A valine sits in the middle of this site, with side chains from two binder helices gathered around it. It belongs to the target, a DUF559 domain-containing protein from Bifidobacterium bifidum.

The target sequence: MREFIDNAPYFLGKTACRTALQLVKANVLSPKESKARLVLLRHGLPDAEVNCHVDRAMFDSGKPMSLDIAWKHFKVAVEYDGDHHRTDKHQWRRDRKKRDRLRQLGWTIIVITADDIRDEVACAEFALNVARELTLRGCDVDFRVIAMTVEELARREKAADRKKRRESAV

The starting minibinder: NNNSSEEKERIKIQIEILEMMIRLVELEIEDVDEGSEEAKKAKEFLKAIKELKKFFEDNEDGDIDEEEVMDRVEEFEEDYEKFEQ

A model of the two together, with the target as the first chain:
């Protein structure tokens, strides 16, 4: 399997501050998804795309199917399932149709609830599950069993940005 | 009171993200020449991050108006754009 460590899309990309800005904005509307995304980053996973539109996946209305947290190149996604979605049958049917279609297109979709990010052990198990799926798809993940502190994460992201700048002629 | 607990967690997550951003900008300041335009922009943005963090810290009890939060985050995004330029 060819290693994807040289592929730019699986680390934070441009500047780590841009990722932090997007987390600040997302936390206003979707705090559990932002928590999940931060957990993954602190456990060493590469940054994901949020609200990712999936190519060639449309509802009957023509609206593109989107994913909360996705690594598009690897076709892995994480979706947060609030318990109250079960009381809205229209939303439940739409979610089911979306997941079936995306699985037919080769996506792995990891569905989590509040319990999956309740404490440090749950967070580590969630992050490990995501890391395993990404690794199976060829992503090189520097997984951390113990979540990095904010200071450690910031230093890691800065170092990754410096390496990317040196490797890029432009 | 589950609603109050969830609002406090939302605010704690915001503070954590802003702390990460502070450290990222401080590390950028270390990389640029003191007195440069880049250092000046980074220091101005650092002030904006700390002001937003203080806003959330002052409201940790969860009595934050969502429209005020959205307005402050939009202003903060403008501050980021000035820094990035």
């Amino acid at each position: 399997m060819r290693e994807f460590i040289d592929n730019a899309p699986y680390f934070l990309g441009k500047t780590a501050c841009r990722t932090a800005l997007q987390l600040v904005k997302a936390n206003v509307l979707s705090p559990k998804e932002s928590k999940a995304r931060l957990v993954l980053l602190r456990h060493g996973l590469p940054d994901a795309e949020v609200n990712c539109h999936v190519d060639r996946a449309m509802f009957d209305s023509g609206k593109p199917m989107s994913l909360d947290i996705a690594w598009k190149h690897f076709k892995v996604a994480v979706e947060y399932d609030g318990d109250h979605h079960r009381t809205d049958k229209h939303q439940w049917r739409r979610d089911r149709k979306k997941r079936d279609r995306l699985r037919q297109l080769g996506w792995t979709i990891i569905v989590i609830t509040a319990d999956d990010i309740r404490d440090e052990v749950a967070c580590a198990e969630f992050a490990l599950n995501v890391a395993r799926e990404l690794t199976l798809r060829g992503c090189d993940v520097d997984f951390r069993v113990i979540a990095m502190t904010v200071e450690e994460l910031a230093r890691r992201e800065k170092a990754a940005d410096r390496k990317k700048r040196r490797e890029s002629a432009v | 009171n589950n609603n109050s607990s969830e609002e406090k967690e939302r605010i704690k997550i915001q503070i954590e993200i802003l702390e990460m951003m502070i450290r990222l900008v401080e590390l950028e300041i270390e990389d640029v020449d003191e007195g440069s335009e880049e250092a000046k922009k980074a220091k101005e943005f650092l002030k904006a991050i700390k002001e937003l963090k203080k806003f959330f810290e002052d409201n940790e009890d969860g009595d934050i108006d969502e429209e005020e939060v959205m307005d402050r985050v939009e202003e903060f995004e403008e501050d980021y754009e000035k820094f990035e330029q």

All structures and binding changes here are a computational model's predictions, and none was measured. Each round tests one swap on the working design, the best binder so far, and only improvements are carried forward.

In this binder, L52->F is predicted to leave binding about the same. The leucine, on helix 2, only grazes that central valine, target V24. The larger ring rests against it, but binder L18 loses its own contact with the valine, so one contact may simply replace another.

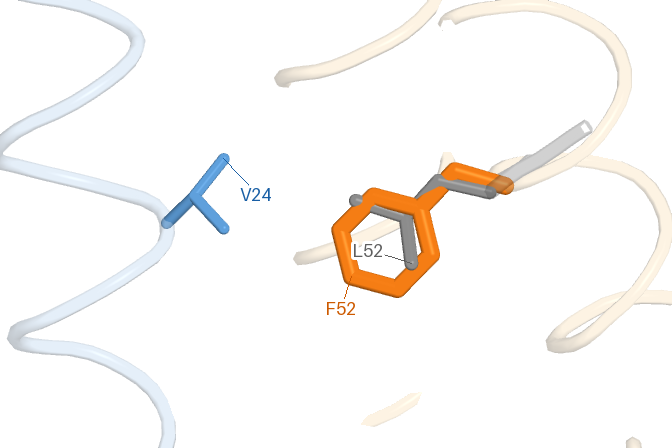
L52->F beside target V24, with the old side chain gray, the new one orange and the target's residue blue. The close-ups each come from a single predicted structure, whose polar contacts are dashed; a bond that most other predictions lack is treated as absent in the text.

Carrying Q14->Y, the binder is expected to attach less firmly. The glutamine, on helix 1, lies against target V24 and N27 and hydrogen-bonds to the V24 backbone. Tyrosine bonds to the backbone of target V28 instead, and contacts shift along the helix, with binder M20 leaving target V150. The ring may be too bulky for the helix to seat as before.

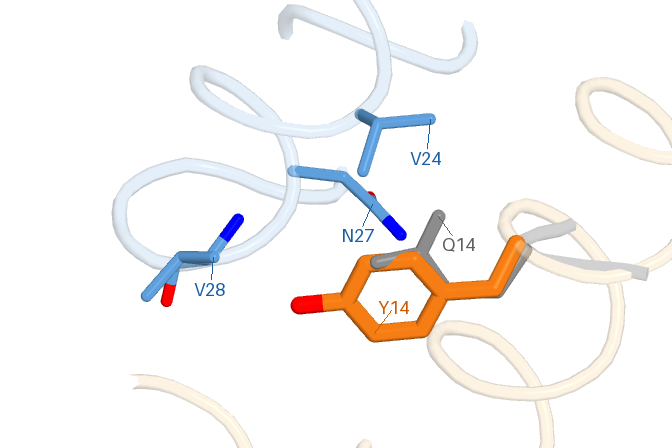
Q14->Y with target V24, N27 and V28.

The modelled effect of L24->K on binding, judged against the working design, is roughly neutral. This helix 1 leucine touches target A16, C17 and A154. Lysine keeps the alanines, gives up the cysteine and forms a salt bridge with target E157. Its long hydrocarbon stem can probably stand in for much of the leucine.

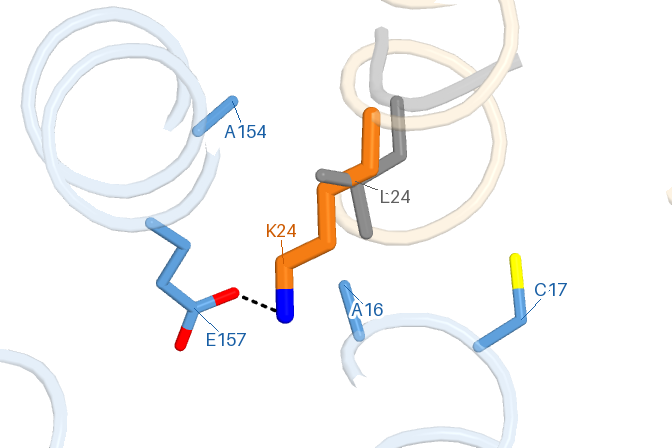
L24->K among target A16, C17, A154 and E157.

Set against the working design, the E16->R variant is predicted to bind far worse. The glutamate, on helix 1, lies against target L38 and V150 and pairs with target R42. With arginine, the binder cannot be placed reliably, so there are no new contacts to read. Repulsion from target R42 is a reasonable guess.

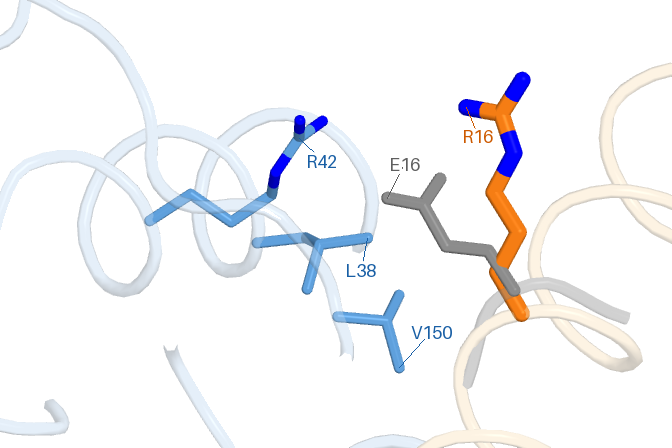
E16->R with target L38, R42 and V150.

It would seem that D31->V leaves predicted affinity lower. The aspartate, at the far end of helix 1, forms salt bridges with target K158 and R162. Valine finds no lasting partner, and binder L27 slips off target A154 and R155. The charge pairing probably holds this end of the helix down.

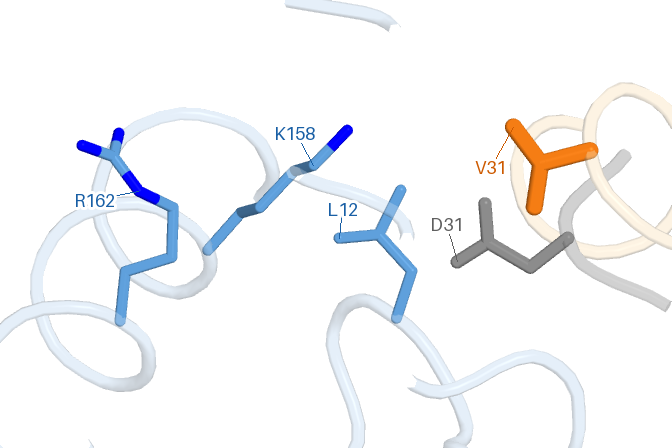
D31->V near target L12, K158 and R162.

In this binder, E77->R reduces computed binding. The glutamate, on helix 3, lies along target L21 and K25 and makes a salt bridge with the lysine. Arginine only brushes them, presumably because it brings a positive charge up to another.

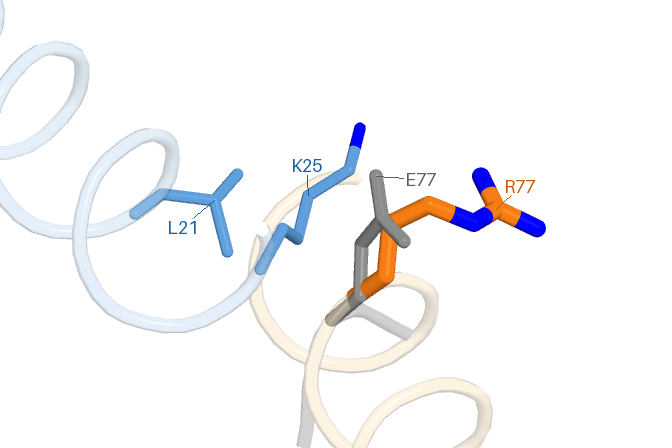
E77->R beside target L21 and K25.

With L18->V, the binder is predicted to hold the target less firmly. The helix 1 leucine reaches target V24, which the shorter valine hardly does, and nearby binder M21 loses target C17 and L21. The swap appears to loosen the hydrophobic middle of the interface.

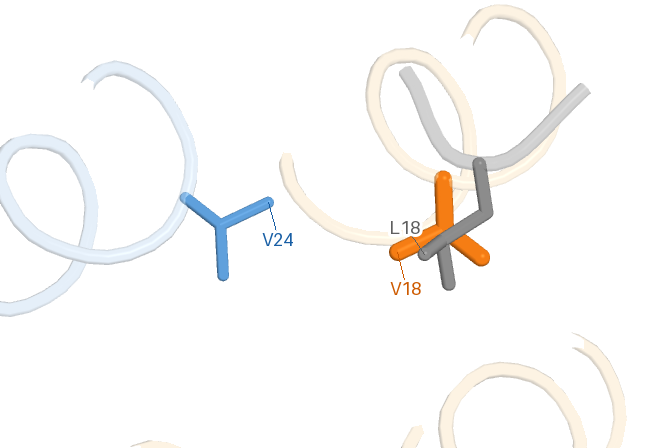
L18->V beside target V24.

The computed effect of E28->M on binding is about neutral. The glutamate, on helix 1, skims target K158 and R165, whereas methionine settles against target L12, G13 and K14. The new contact brings no clear benefit, perhaps because binder M20 loses target V150 at the same time.

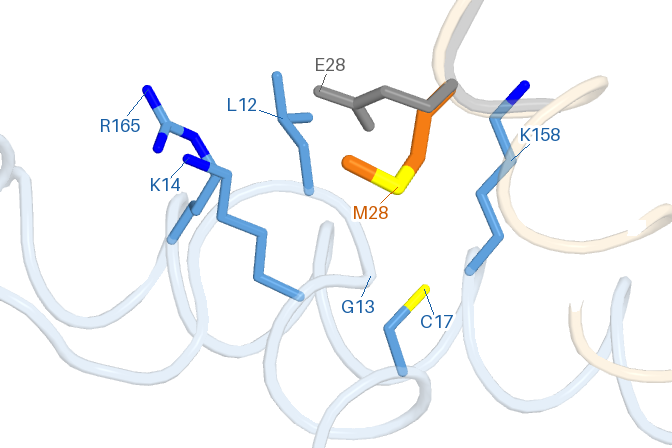
E28->M with target L12, G13, K14, K158 and R165.

Compared with the working design, the D31->L variant comes out worse in predicted binding. Leucine finds a hydrophobic partner in target L12, but the salt bridges to target K158 and R162 go, as does the distant one between binder E16 and target R42. A nonpolar contact seems a poor exchange for the charge.

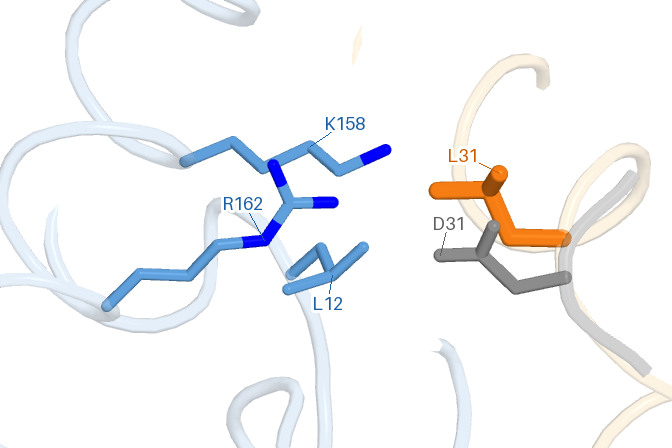
D31->L near target L12, K158 and R162.

Q14->L appears to leave modelled affinity about where it was. Leucine still lies against target V24 and N27, though it cannot make the glutamine's hydrogen bond. Taken with the tyrosine, this suggests that fitting the space matters more here than having that bond.

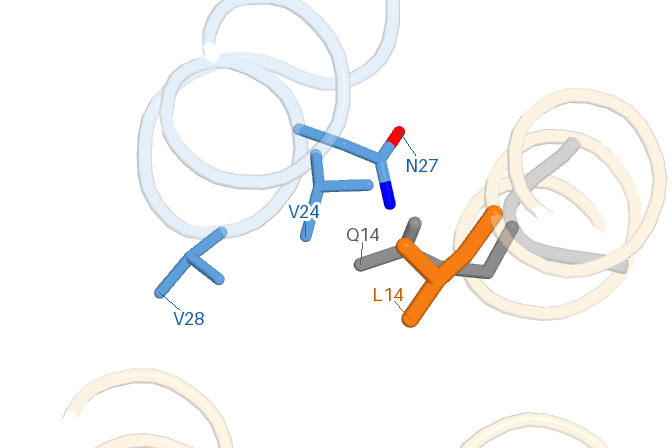
Q14->L with target V24, N27 and V28.

In this binder, V73->A is predicted to weaken binding. From helix 3, the valine leans on target V24 and K25. Alanine keeps no steady hold on either, probably because it is too short to span the gap.

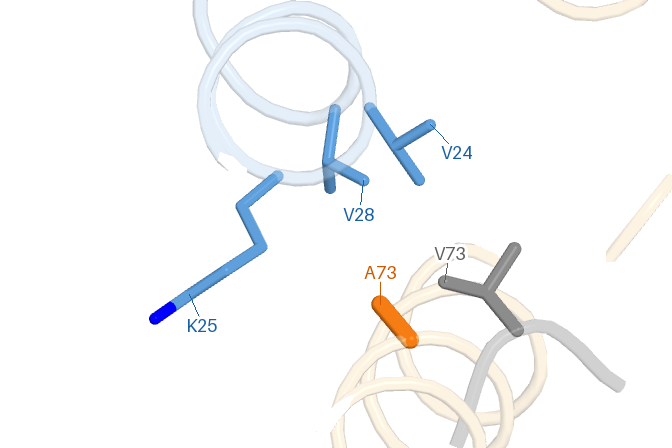
V73->A near target V24, K25 and V28.

Carrying E16->S, the binder is expected to attach less firmly. Serine loses the salt bridge to target R42 and the contact with V150, and scarcely reaches target L38. Since removing the charge hurts and reversing it hurts much more, the pairing with R42 looks important.

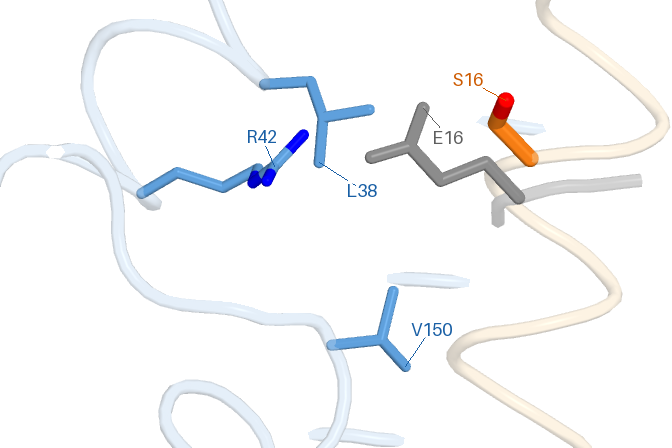
E16->S with target L38, R42 and V150.

The predicted effect of R10->M on binding, judged against the working design, is an improvement. Early in helix 1, the arginine touches target P31 and has a backbone hydrogen bond to target N27. Methionine keeps both and also nestles against N27. An uncharged, flexible chain may suit a spot so near target K32 and K35. M10 joins the working design.

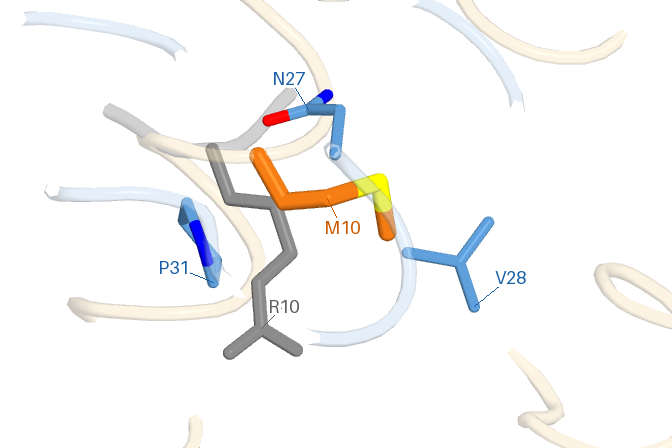
R10->M with target N27, V28 and P31.

Against this new working design, the D31->Y variant is computed to bind worse. Tyrosine touches target L12 and R162 and hydrogen-bonds to target R165, but forfeits the salt bridges to K158 and R162. Valine, leucine and tyrosine all fall short here, which points to the missing negative charge.

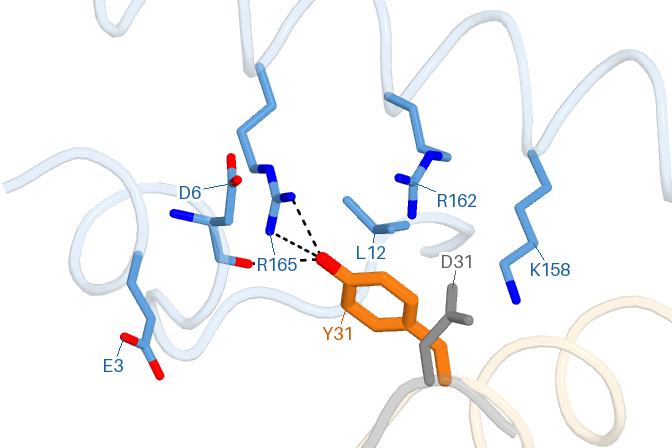
D31->Y with target L12, K158, R162 and R165.

It would seem that L27->S lowers predicted affinity. This helix 1 leucine spreads across target A154, R155 and K158. Serine stays with the lysine alone, and although it adds a hydrogen bond there, that apparently does not repay the lost packing.

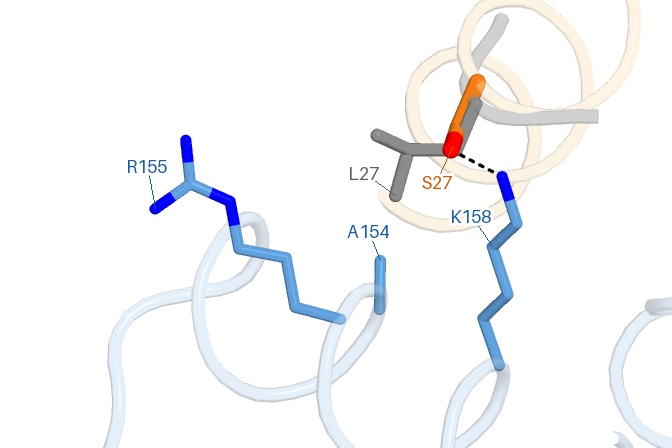
L27->S beside target A154, R155 and K158.

In this binder, I13->N boosts modelled binding. The isoleucine, on helix 1, sits against target N27 and K35. Asparagine hydrogen-bonds to target N27 and the backbone of P31, and both it and binder I17 now touch target L38. Satisfying those polar groups plausibly outweighs the loss of the salt bridge from binder E9 to target K35. The working design now carries M10 and N13.

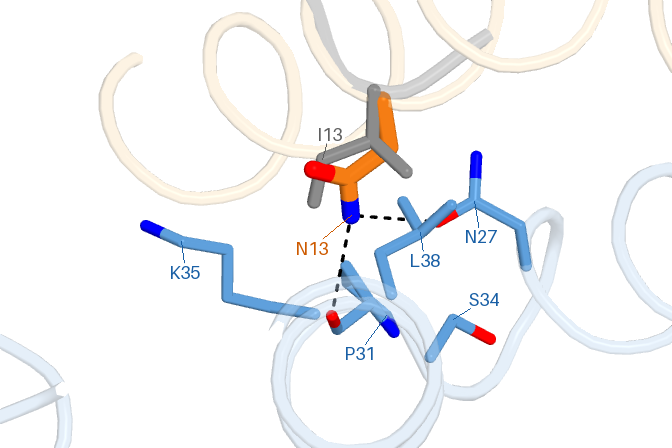
I13->N among target N27, P31, K35 and L38.

With M70->K, the binder is expected to attach about as firmly as before. The helix 3 methionine only grazes target V28, and lysine has no stable contact, so there was probably little to lose. Binder E9 regains its bridge to target K35, to no clear advantage.

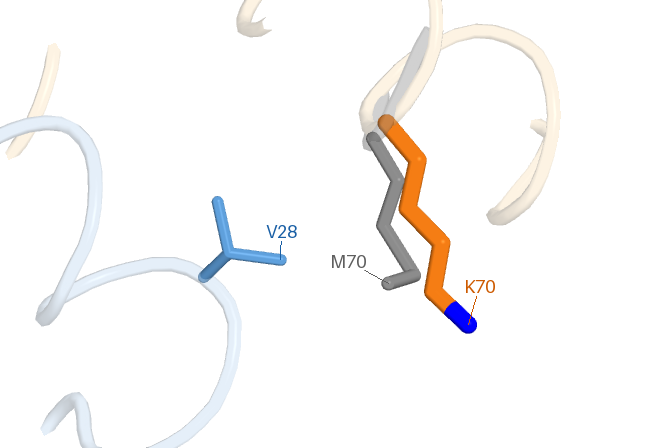
M70->K near target V28.

The effect of E77->D on predicted binding is close to neutral. The shorter aspartate gives up target L21 but keeps the salt bridge with target K25. Alongside the arginine result, this suggests that charge matters more here than length. The working design keeps E77.

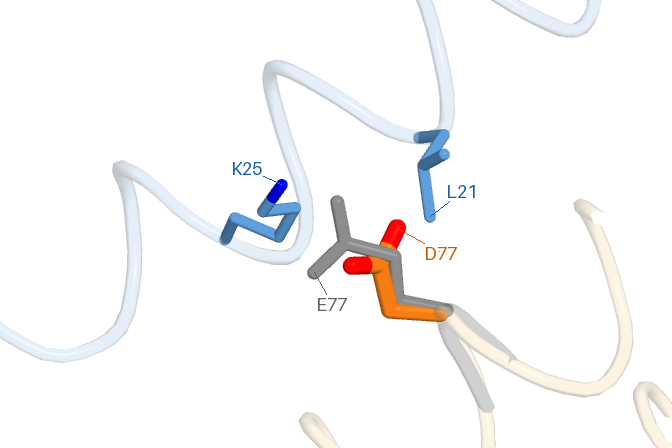
E77->D beside target L21 and K25.

The best design overall carries R10->M and I13->N. It is predicted to bind far better than the start, and its interface is modelled with confidence.

Its sequence: NNNSSEEKEMIKNQIEILEMMIRLVELEIEDVDEGSEEAKKAKEFLKAIKELKKFFEDNEDGDIDEEEVMDRVEEFEEDYEKFEQ

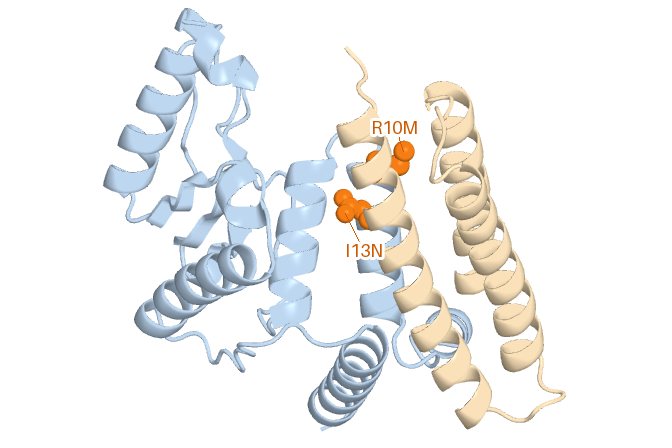
The whole final complex, with the target pale blue, the binder pale orange and the changed side chains, M10 and N13, as orange spheres.

For this target, the predictions favor a hydrophobic middle ringed by acidic side chains, presented by binder helices 1 and 3. The acids belong at binder position 16, facing target R42, at 31, facing target K158 and R162, and at 77, where either glutamate or aspartate pairs with target K25. The nonpolar side chains need enough reach, as with binder L18 and V73 around target V24, and binder L27 across target A154, R155 and K158. Near target N27 and P31, the predictions prefer methionine at binder position 10 and a hydrogen-bonding asparagine at 13, with glutamine or leucine at 14.

Binder positions 24, 28, 52 and 70 each tolerate the one swap tried, without gain. The predictions argue against shortening the nonpolar side chains at 18, 27 and 73, placing a bulky ring at 14, or trading the acids at 16 and 31 for neutral residues. They also disfavor a positive charge at 77 and, above all, at 16.